# Fitting a minibinder to the oily surface of EspC

How does a small protein grip a surface that offers few charges to pair with? Nonpolar side chains can be buried against it, but their shapes must match. That was the problem posed by a largely helical, aromatic-rich site on EspC, an excreted virulence factor of the type VII ESX system from Micromonosporaceae.

The target sequence: MAEGFRVNPEALRAGGVTLASVGVRLGEGLEQFDAAIASFGQPWGGDYIGMLIGEAYQAAVDYAMGNFFAAADEIISAGDDVVGMADSYVSTDESANTTFTGLM

The starting binder, 90 residues with four helices at the interface: LLRRLGDALVAMLAVGLMPDPRERDEFMRFVERELRELAREIRREGIDRDEIRAGLREYLAEAEREGPLSLLARIVRFARDGARFVRANA

A model of the two together, with the target as the first chain:
Amino acid sequence: MAEGFRVNPEALRAGGVTLASVGVRLGEGLEQFDAAIASFGQPWGGDYIGMLIGEAYQAAVDYAMGNFFAAADEIISAGDDVVGMADSYVSTDESANTTFTGLM
Amino acid sequence: LLRRLGDALVAMLAVGLMPDPRERDEFMRFVERELRELAREIRREGIDRDEIRAGLREYLAEAEREGPLSLLARIVRFARDGARFVRANA
């Protein structure tokens, strides 16, 4: 490790914006997917066993779609947090460069 | 049996990600046949409502072991494989 690690706040910030945009696009795709699967019929049949499969399917879909949307939201939040971290590095660098007079 | 049911339901969800309407229709017909066969086997084995529910819950827990997006990735892979399957059997 000849150079060690350096933070480039502008590159970090751009990465955060990109990550948040990925989360937004994922959420948009999930809305389209949700609409597509809502248009399905009942391919398991309408008899008693088919109804049991359909009930379990719908509960599973509701749960999974909720988790998918939550994951998209978490990605957006992670991107926003990375942007906030990048902005903190800029603020810290400015403080380190400033003469420390009377700040205390 | 119930693992096969989970896979068939994931394959059905995968139809929602297939852009070609002809491939979607053909793959849905395949999935429908599988689901109807599974329903007959479930009746034959006397598997009840609680067992079906628990089996699908267990399937989801396994599929989401690495997070909720691992299930979504599985659905995406089923859509890609489903399109390839339909084209190979056209």

Every structure here was computed, and every verdict on binding was a prediction from a modeled interface, not a measurement. Each mutant was built from the incumbent, the best design so far, and compared with it. Names such as F33 always mean target residues; binder residues go by position.

## 1. Positions 13 and 43

Per the model, binding fell sharply after L to F at position 13 and R to M at position 43. The leucine had rested against F33, I37 and Y57, and the arginine had paired with D47. Methionine cannot form that salt bridge, but with no reliable complex to inspect, neither mutation could be singled out.

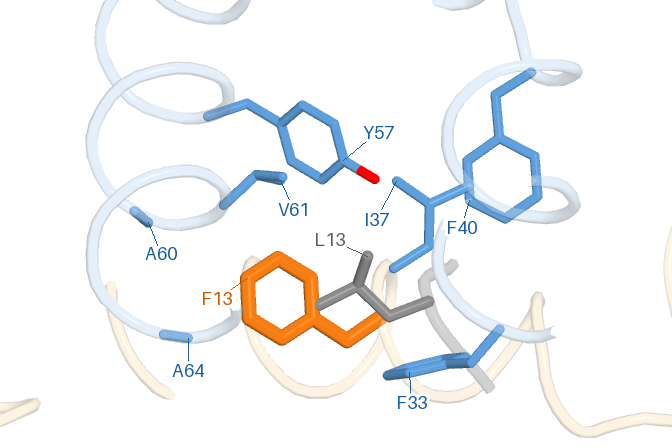
L to F at position 13 near F33, I37 and Y57, with the old side chain gray, the new one orange and target residues blue. In every panel, a dashed line is a polar contact in that particular model; a bond that most other predictions lack is treated as absent in the text.

## 2. Positions 13 and 72

According to the structural model, L to Y at position 13 with L to I at position 72 greatly decreased binding. The latter leucine, in helix 4, had touched F68. Isoleucine branches closer to the backbone and may have fitted differently, though the mutant could not be placed with confidence.

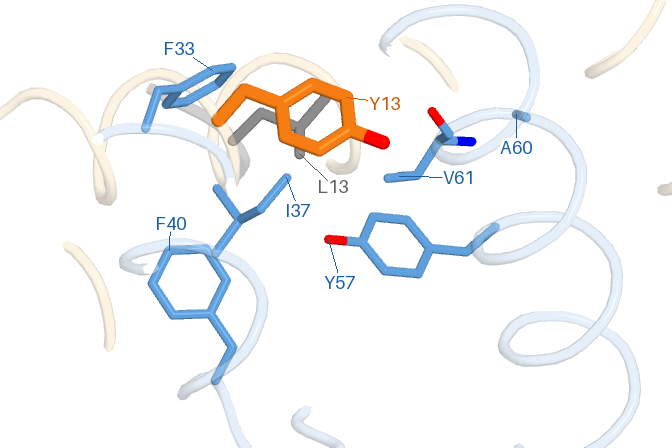
L to Y at position 13, overlaid on the incumbent's pose near F33, I37 and Y57.

## 3. Positions 9, 28, 49 and 56

Next came L to F at position 9, M to P at 28, R to Q at 49 and L to I at 56. The predicted effect was strongly unfavorable, with no dependable pose. Proline may have disrupted helix 2 where methionine had met F40, and glutamine lacked the charge that had paired with E55.

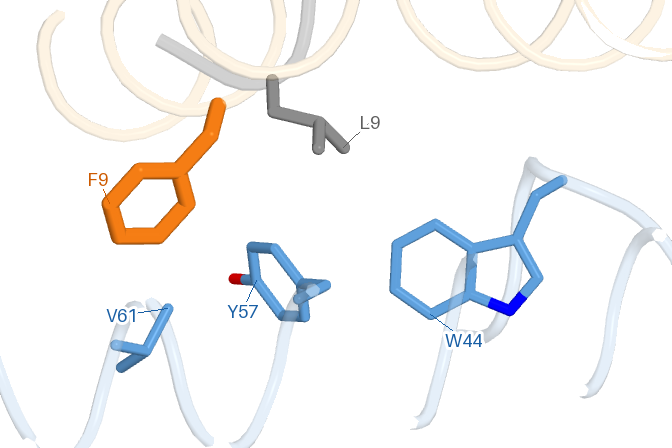
L to F at position 9, overlaid on the incumbent's pose near W44, Y57 and V61.

## 4. Positions 17, 43, 49 and 69

Modeled binding dropped steeply after L to W at position 17, R to I at 43, R to Y at 49 and L to I at 69. The docking was uncertain. Removing the arginine partners of both D47 and E55 was one plausible cause, but the residues facing F33 and A71 had changed too.

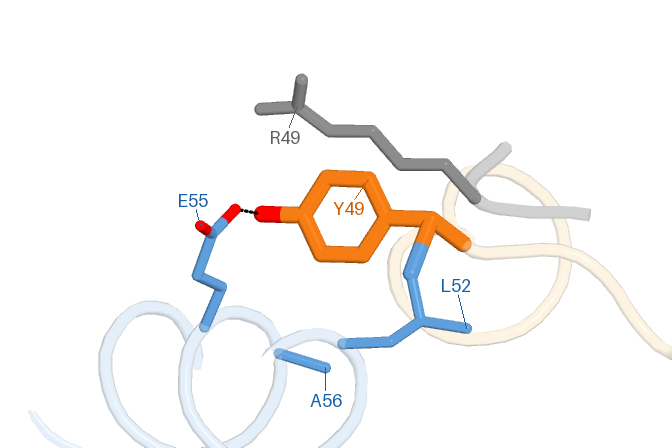
R to Y at position 49, beside L52, E55 and A56.

## 5. Positions 15 and 64

According to the model, V to F at position 15 with E to G at 64 greatly weakened binding, leaving no trustworthy complex. Valine had contacted F40, while glutamate had only grazed Y63, A64 and N67. The ring might have crowded F40, or flexible glycine might have loosened helix 3.

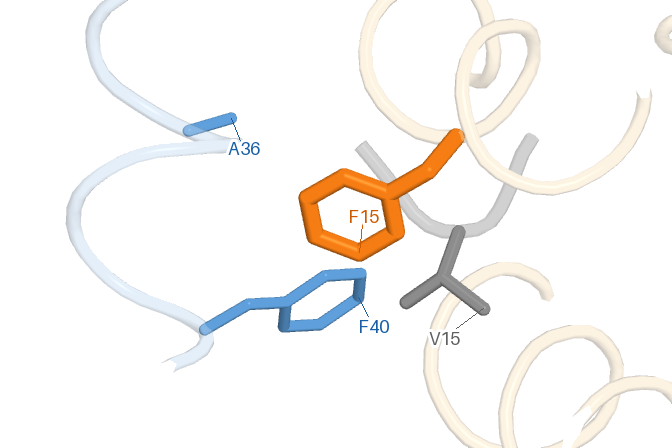
V to F at position 15, beside A36 and F40.

## 6. Positions 13 and 32

For L to H at position 13 with E to R at 32, the predicted effect was severely unfavorable. Histidine brought polarity to the greasy patch around F33 and I37, and arginine reversed a charge beside P43. Without a credible pose, both remained suspects.

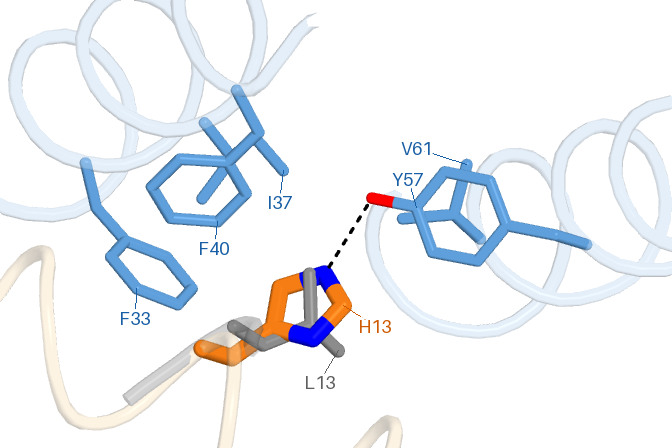
L to H at position 13, near F33, I37 and Y57.

## 7. Positions 32, 69, 71 and 72

Computed binding moved far downward after E to M at position 32, L to V at 69, L to A at 71 and L to Y at 72. No clear arrangement emerged. Helix 4's leucines had covered F68 and A71, and reshaping them together perhaps spoiled that fit.

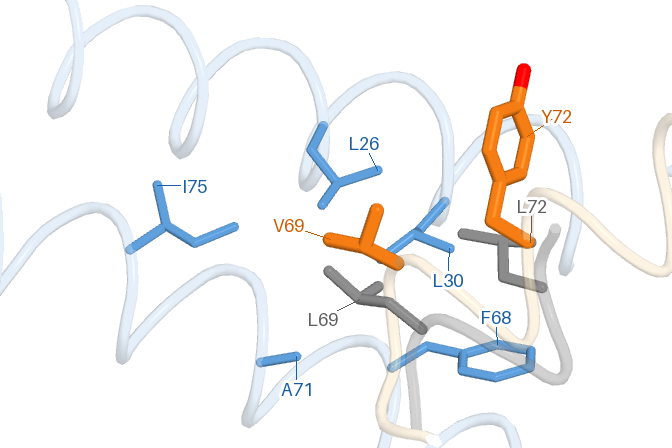
L to Y at position 72 and L to V at 69, overlaid on the incumbent's pose near L26, F68 and A71.

## 8. Positions 12 and 16

The structural model indicated that M to V at position 12 with G to V at 16 decreased binding. Valine at 16 settled against F33, A36, I37 and F40, which glycine had merely skimmed. However, the shorter side chain at 12 kept F40 and Y57 while losing P43 and W44. Position 35 also lost W44, and the D47 salt bridge opened. Losses along this loop seemed to outweigh the gains.

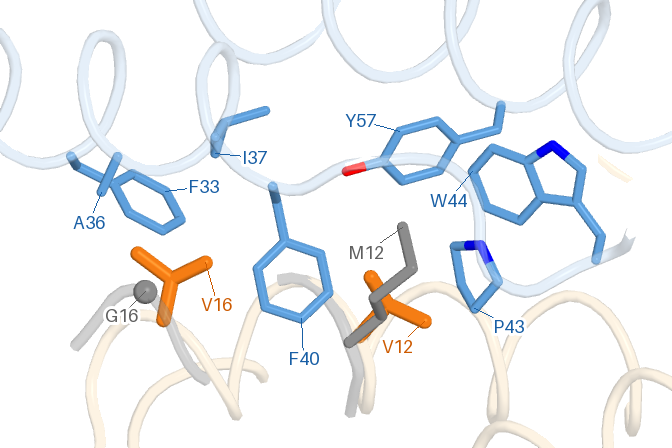
M to V at position 12 and G to V at 16, near F33, F40, P43 and W44.

## 9. Positions 35, 36, 43 and 64

The mutations were L to I at position 35, R to N at 36, R to I at 43 and E to K at 64. Their predicted effect was very unfavorable, and the pose was unresolved. The first three altered residues that had held the target's loop, including a hydrogen bond from position 36 to the P43 backbone that shorter asparagine might not reach.

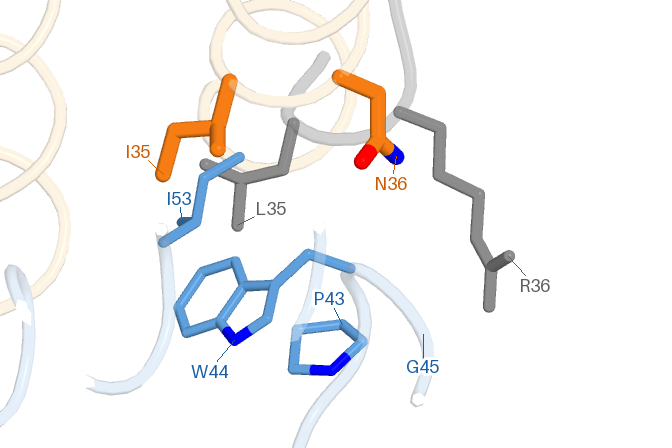
L to I at position 35 and R to N at 36, near P43, W44 and G45.

## 10. Positions 16 and 32

Per the model, binding plunged after G to Y at position 16 and E to V at 32. Tyrosine may have been too bulky for the space glycine left beside F33 and F40, although no reliable complex showed this, and the residue against P43 had also changed.

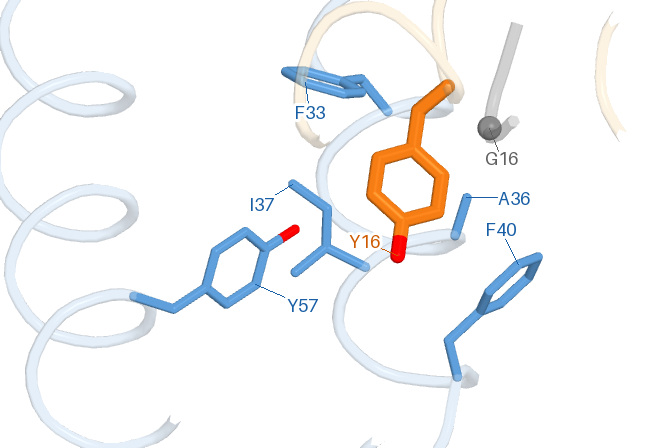
G to Y at position 16, near F33, A36, I37 and F40.

## 11. Positions 16 and 17

According to the structural model, G to A at position 16 with L to I at 17 increased binding. Alanine engaged F33 and F40, and isoleucine preserved leucine's contact with F33. Elsewhere, position 28 shifted from F40 to P43, and position 64 hydrogen-bonded to N67. A helix-friendly methyl group filling a small gap was a plausible explanation, though neither mutation was tested alone. Both were carried forward in the new incumbent.

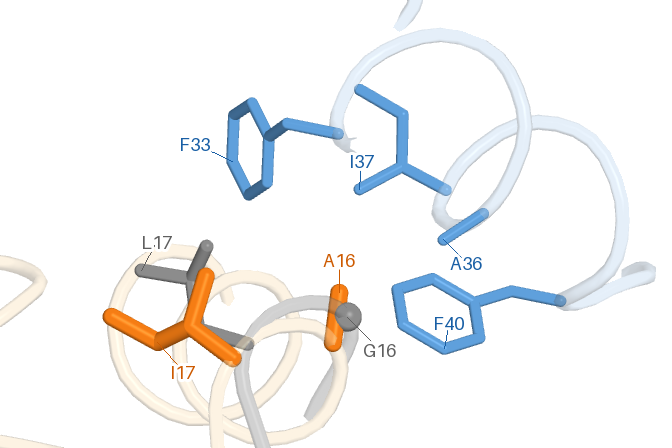
G to A at position 16 and L to I at 17, near F33 and F40.

## 12. Positions 16 and 32

For A to P at position 16 with E to Q at 32, the computed effect was heavily unfavorable, with no convincing pose. Proline lacks the backbone NH that a helix uses, so it may have distorted helix 1 where alanine had met F33 and F40.

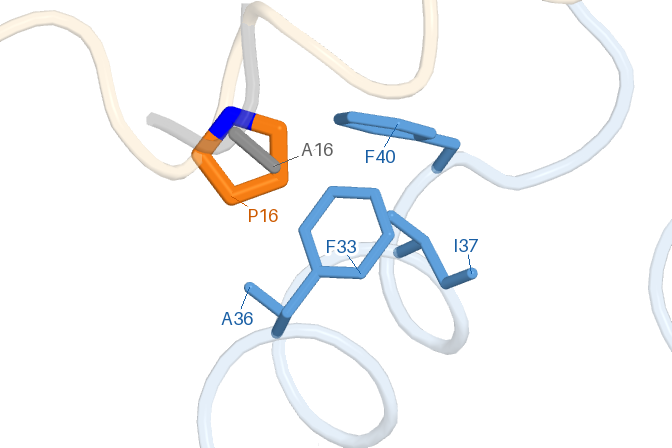
A to P at position 16, overlaid on the incumbent's pose near F33 and F40.

## 13. Positions 42, 43, 56 and 71

Predicted binding fell a long way after I to D at position 42, R to S at 43, L to I at 56 and L to K at 71. The placement was uncertain. Charges replaced hydrocarbon that had faced I49 and I53 from position 42 and F68 from position 71, and burying them would probably be costly.

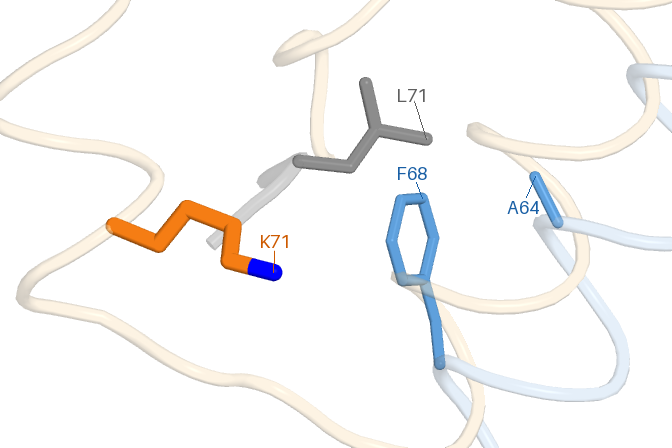
L to K at position 71, overlaid on the incumbent's pose near A64 and F68.

## 14. Positions 35 and 38

The model had L to I at position 35 with L to F at 38 greatly decreasing binding. Isoleucine retained P43 and W44, and neither residue at 38 consistently touched the target. Position 13 lost F33 and some loop contacts shifted, but these changes did not readily explain so large a drop.

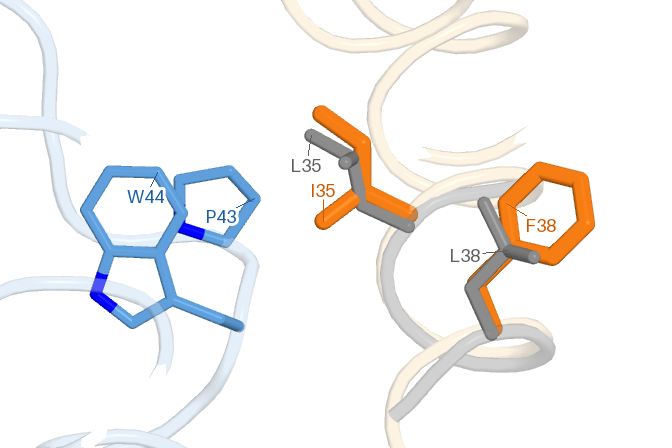
L to I at position 35 and L to F at 38, with P43 and W44.

## 15. Positions 13 and 39

For L to D at position 13 with A to K at 39, the predicted effect was strongly unfavorable. Lysine reached further than alanine, pairing with D47 and hydrogen-bonding to the W44 backbone. Aspartate hydrogen-bonded to Y57 but lost I37, while positions 9, 12 and 35 lost W44, F40 and P43, respectively. The new polar bonds apparently could not repay poorer packing and a charge beside F33.

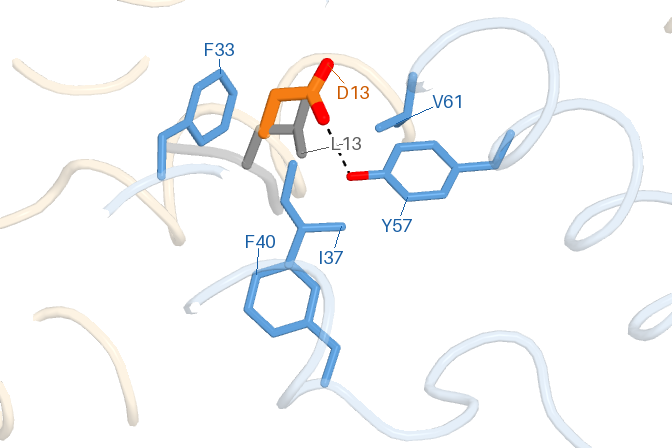
L to D at position 13, near F33, I37 and Y57.

## 16. Positions 13, 39, 43 and 72

Modeled binding dropped sharply after L to Y at position 13, A to S at 39, R to Q at 43 and L to H at 72. No dependable complex formed in the model. More polar groups now stood where leucines had met F33 and F68, which may have discouraged burial.

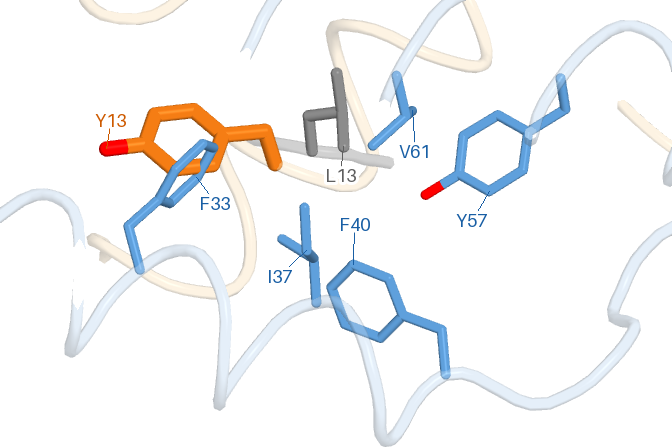
L to Y at position 13, overlaid on the incumbent's pose near F33, Y57 and V61.

## 17. Positions 9, 36, 49 and 52

According to the model, L to I at position 9, R to Q at 36, R to E at 49 and I to T at 52 greatly reduced binding. The pose was unclear, but glutamate could have repelled E55, formerly arginine's partner, and threonine offered L52 less hydrocarbon.

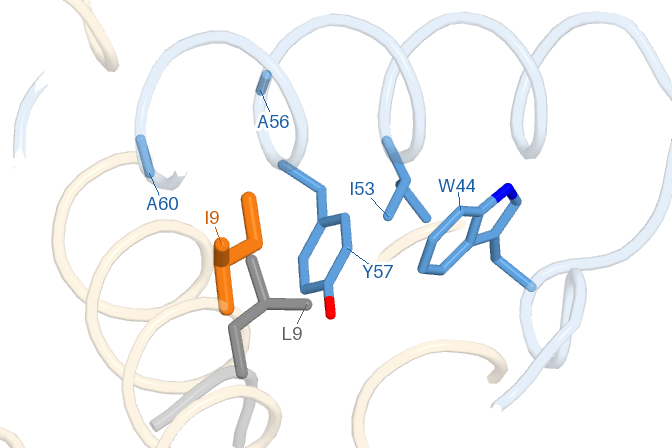
L to I at position 9, near W44, I53 and Y57.

## 18. Positions 9, 13, 57 and 64

The mutations were L to V at position 9, L to W at 13, R to D at 57 and E to V at 64. Their predicted effect was favorable, and all were kept. Tryptophan retained F33, I37 and Y57, extended to A60, V61 and A64, and hydrogen-bonded to Y57, offering both a broad nonpolar face and an NH donor. Valine at 9 kept Y57 but released W44, valine at 64 traded the N67 hydrogen bond for contact with Y63, and position 57 remained without a steady partner. Tryptophan looked the likeliest contributor, although its effect was not isolated.

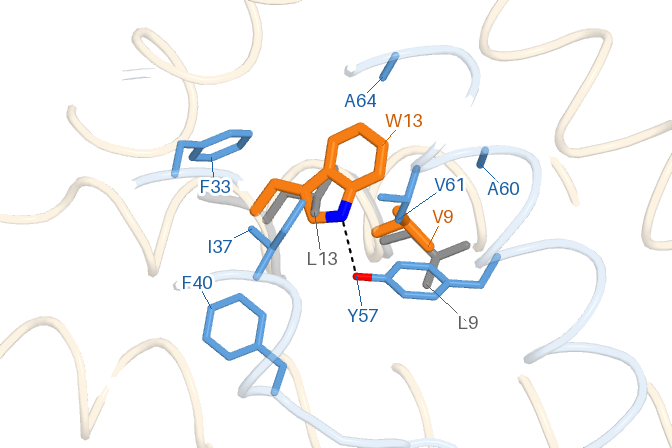
L to W at position 13 and L to V at 9, near F33, Y57, A60, V61 and A64.

## What the target wanted

That last mutant was the best overall, with a confidently modeled interface and far better predicted binding than the start.

The final sequence: LLRRLGDAVVAMWAVAIMPDPRERDEFMRFVERELRELAREIRREGIDRDEIRAGLDEYLAEAVREGPLSLLARIVRFARDGARFVRANA

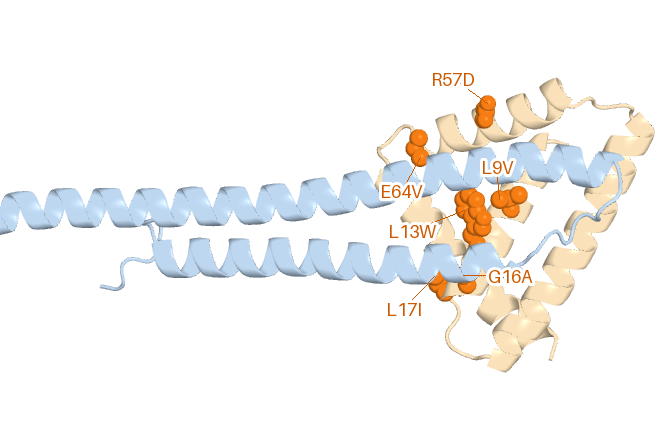
The final complex, with the target pale blue, the binder pale orange and side chains differing from the start as orange spheres.

In helix 1, the predictions favored tryptophan at position 13, spanning F33 to A64, alanine at 16 against F33 and F40, and methionine at 12 reaching P43 and W44. Aliphatic side chains at 9, 15 and 17 surrounded them. Mutants with F, Y, H or D at 13 all fared much worse, always alongside other mutations, so aromatic character alone was no guarantee.

Elsewhere, the favored design kept nonpolar residues at 28 and 35 against F40 and the loop, at 42, 52, 56, 60 and 64 along the stretch from I49 to Y63, and at 68, 69, 71, 72 and 75 around F68 and A71. Arginines at 43 and 49 paired with D47 and E55.

Since mutations always came in groups, the warnings were tentative. The predictions leaned against prolines within helices, bulk at 16, shortening position 12, removing those arginines, and placing charges against the target's oily patches.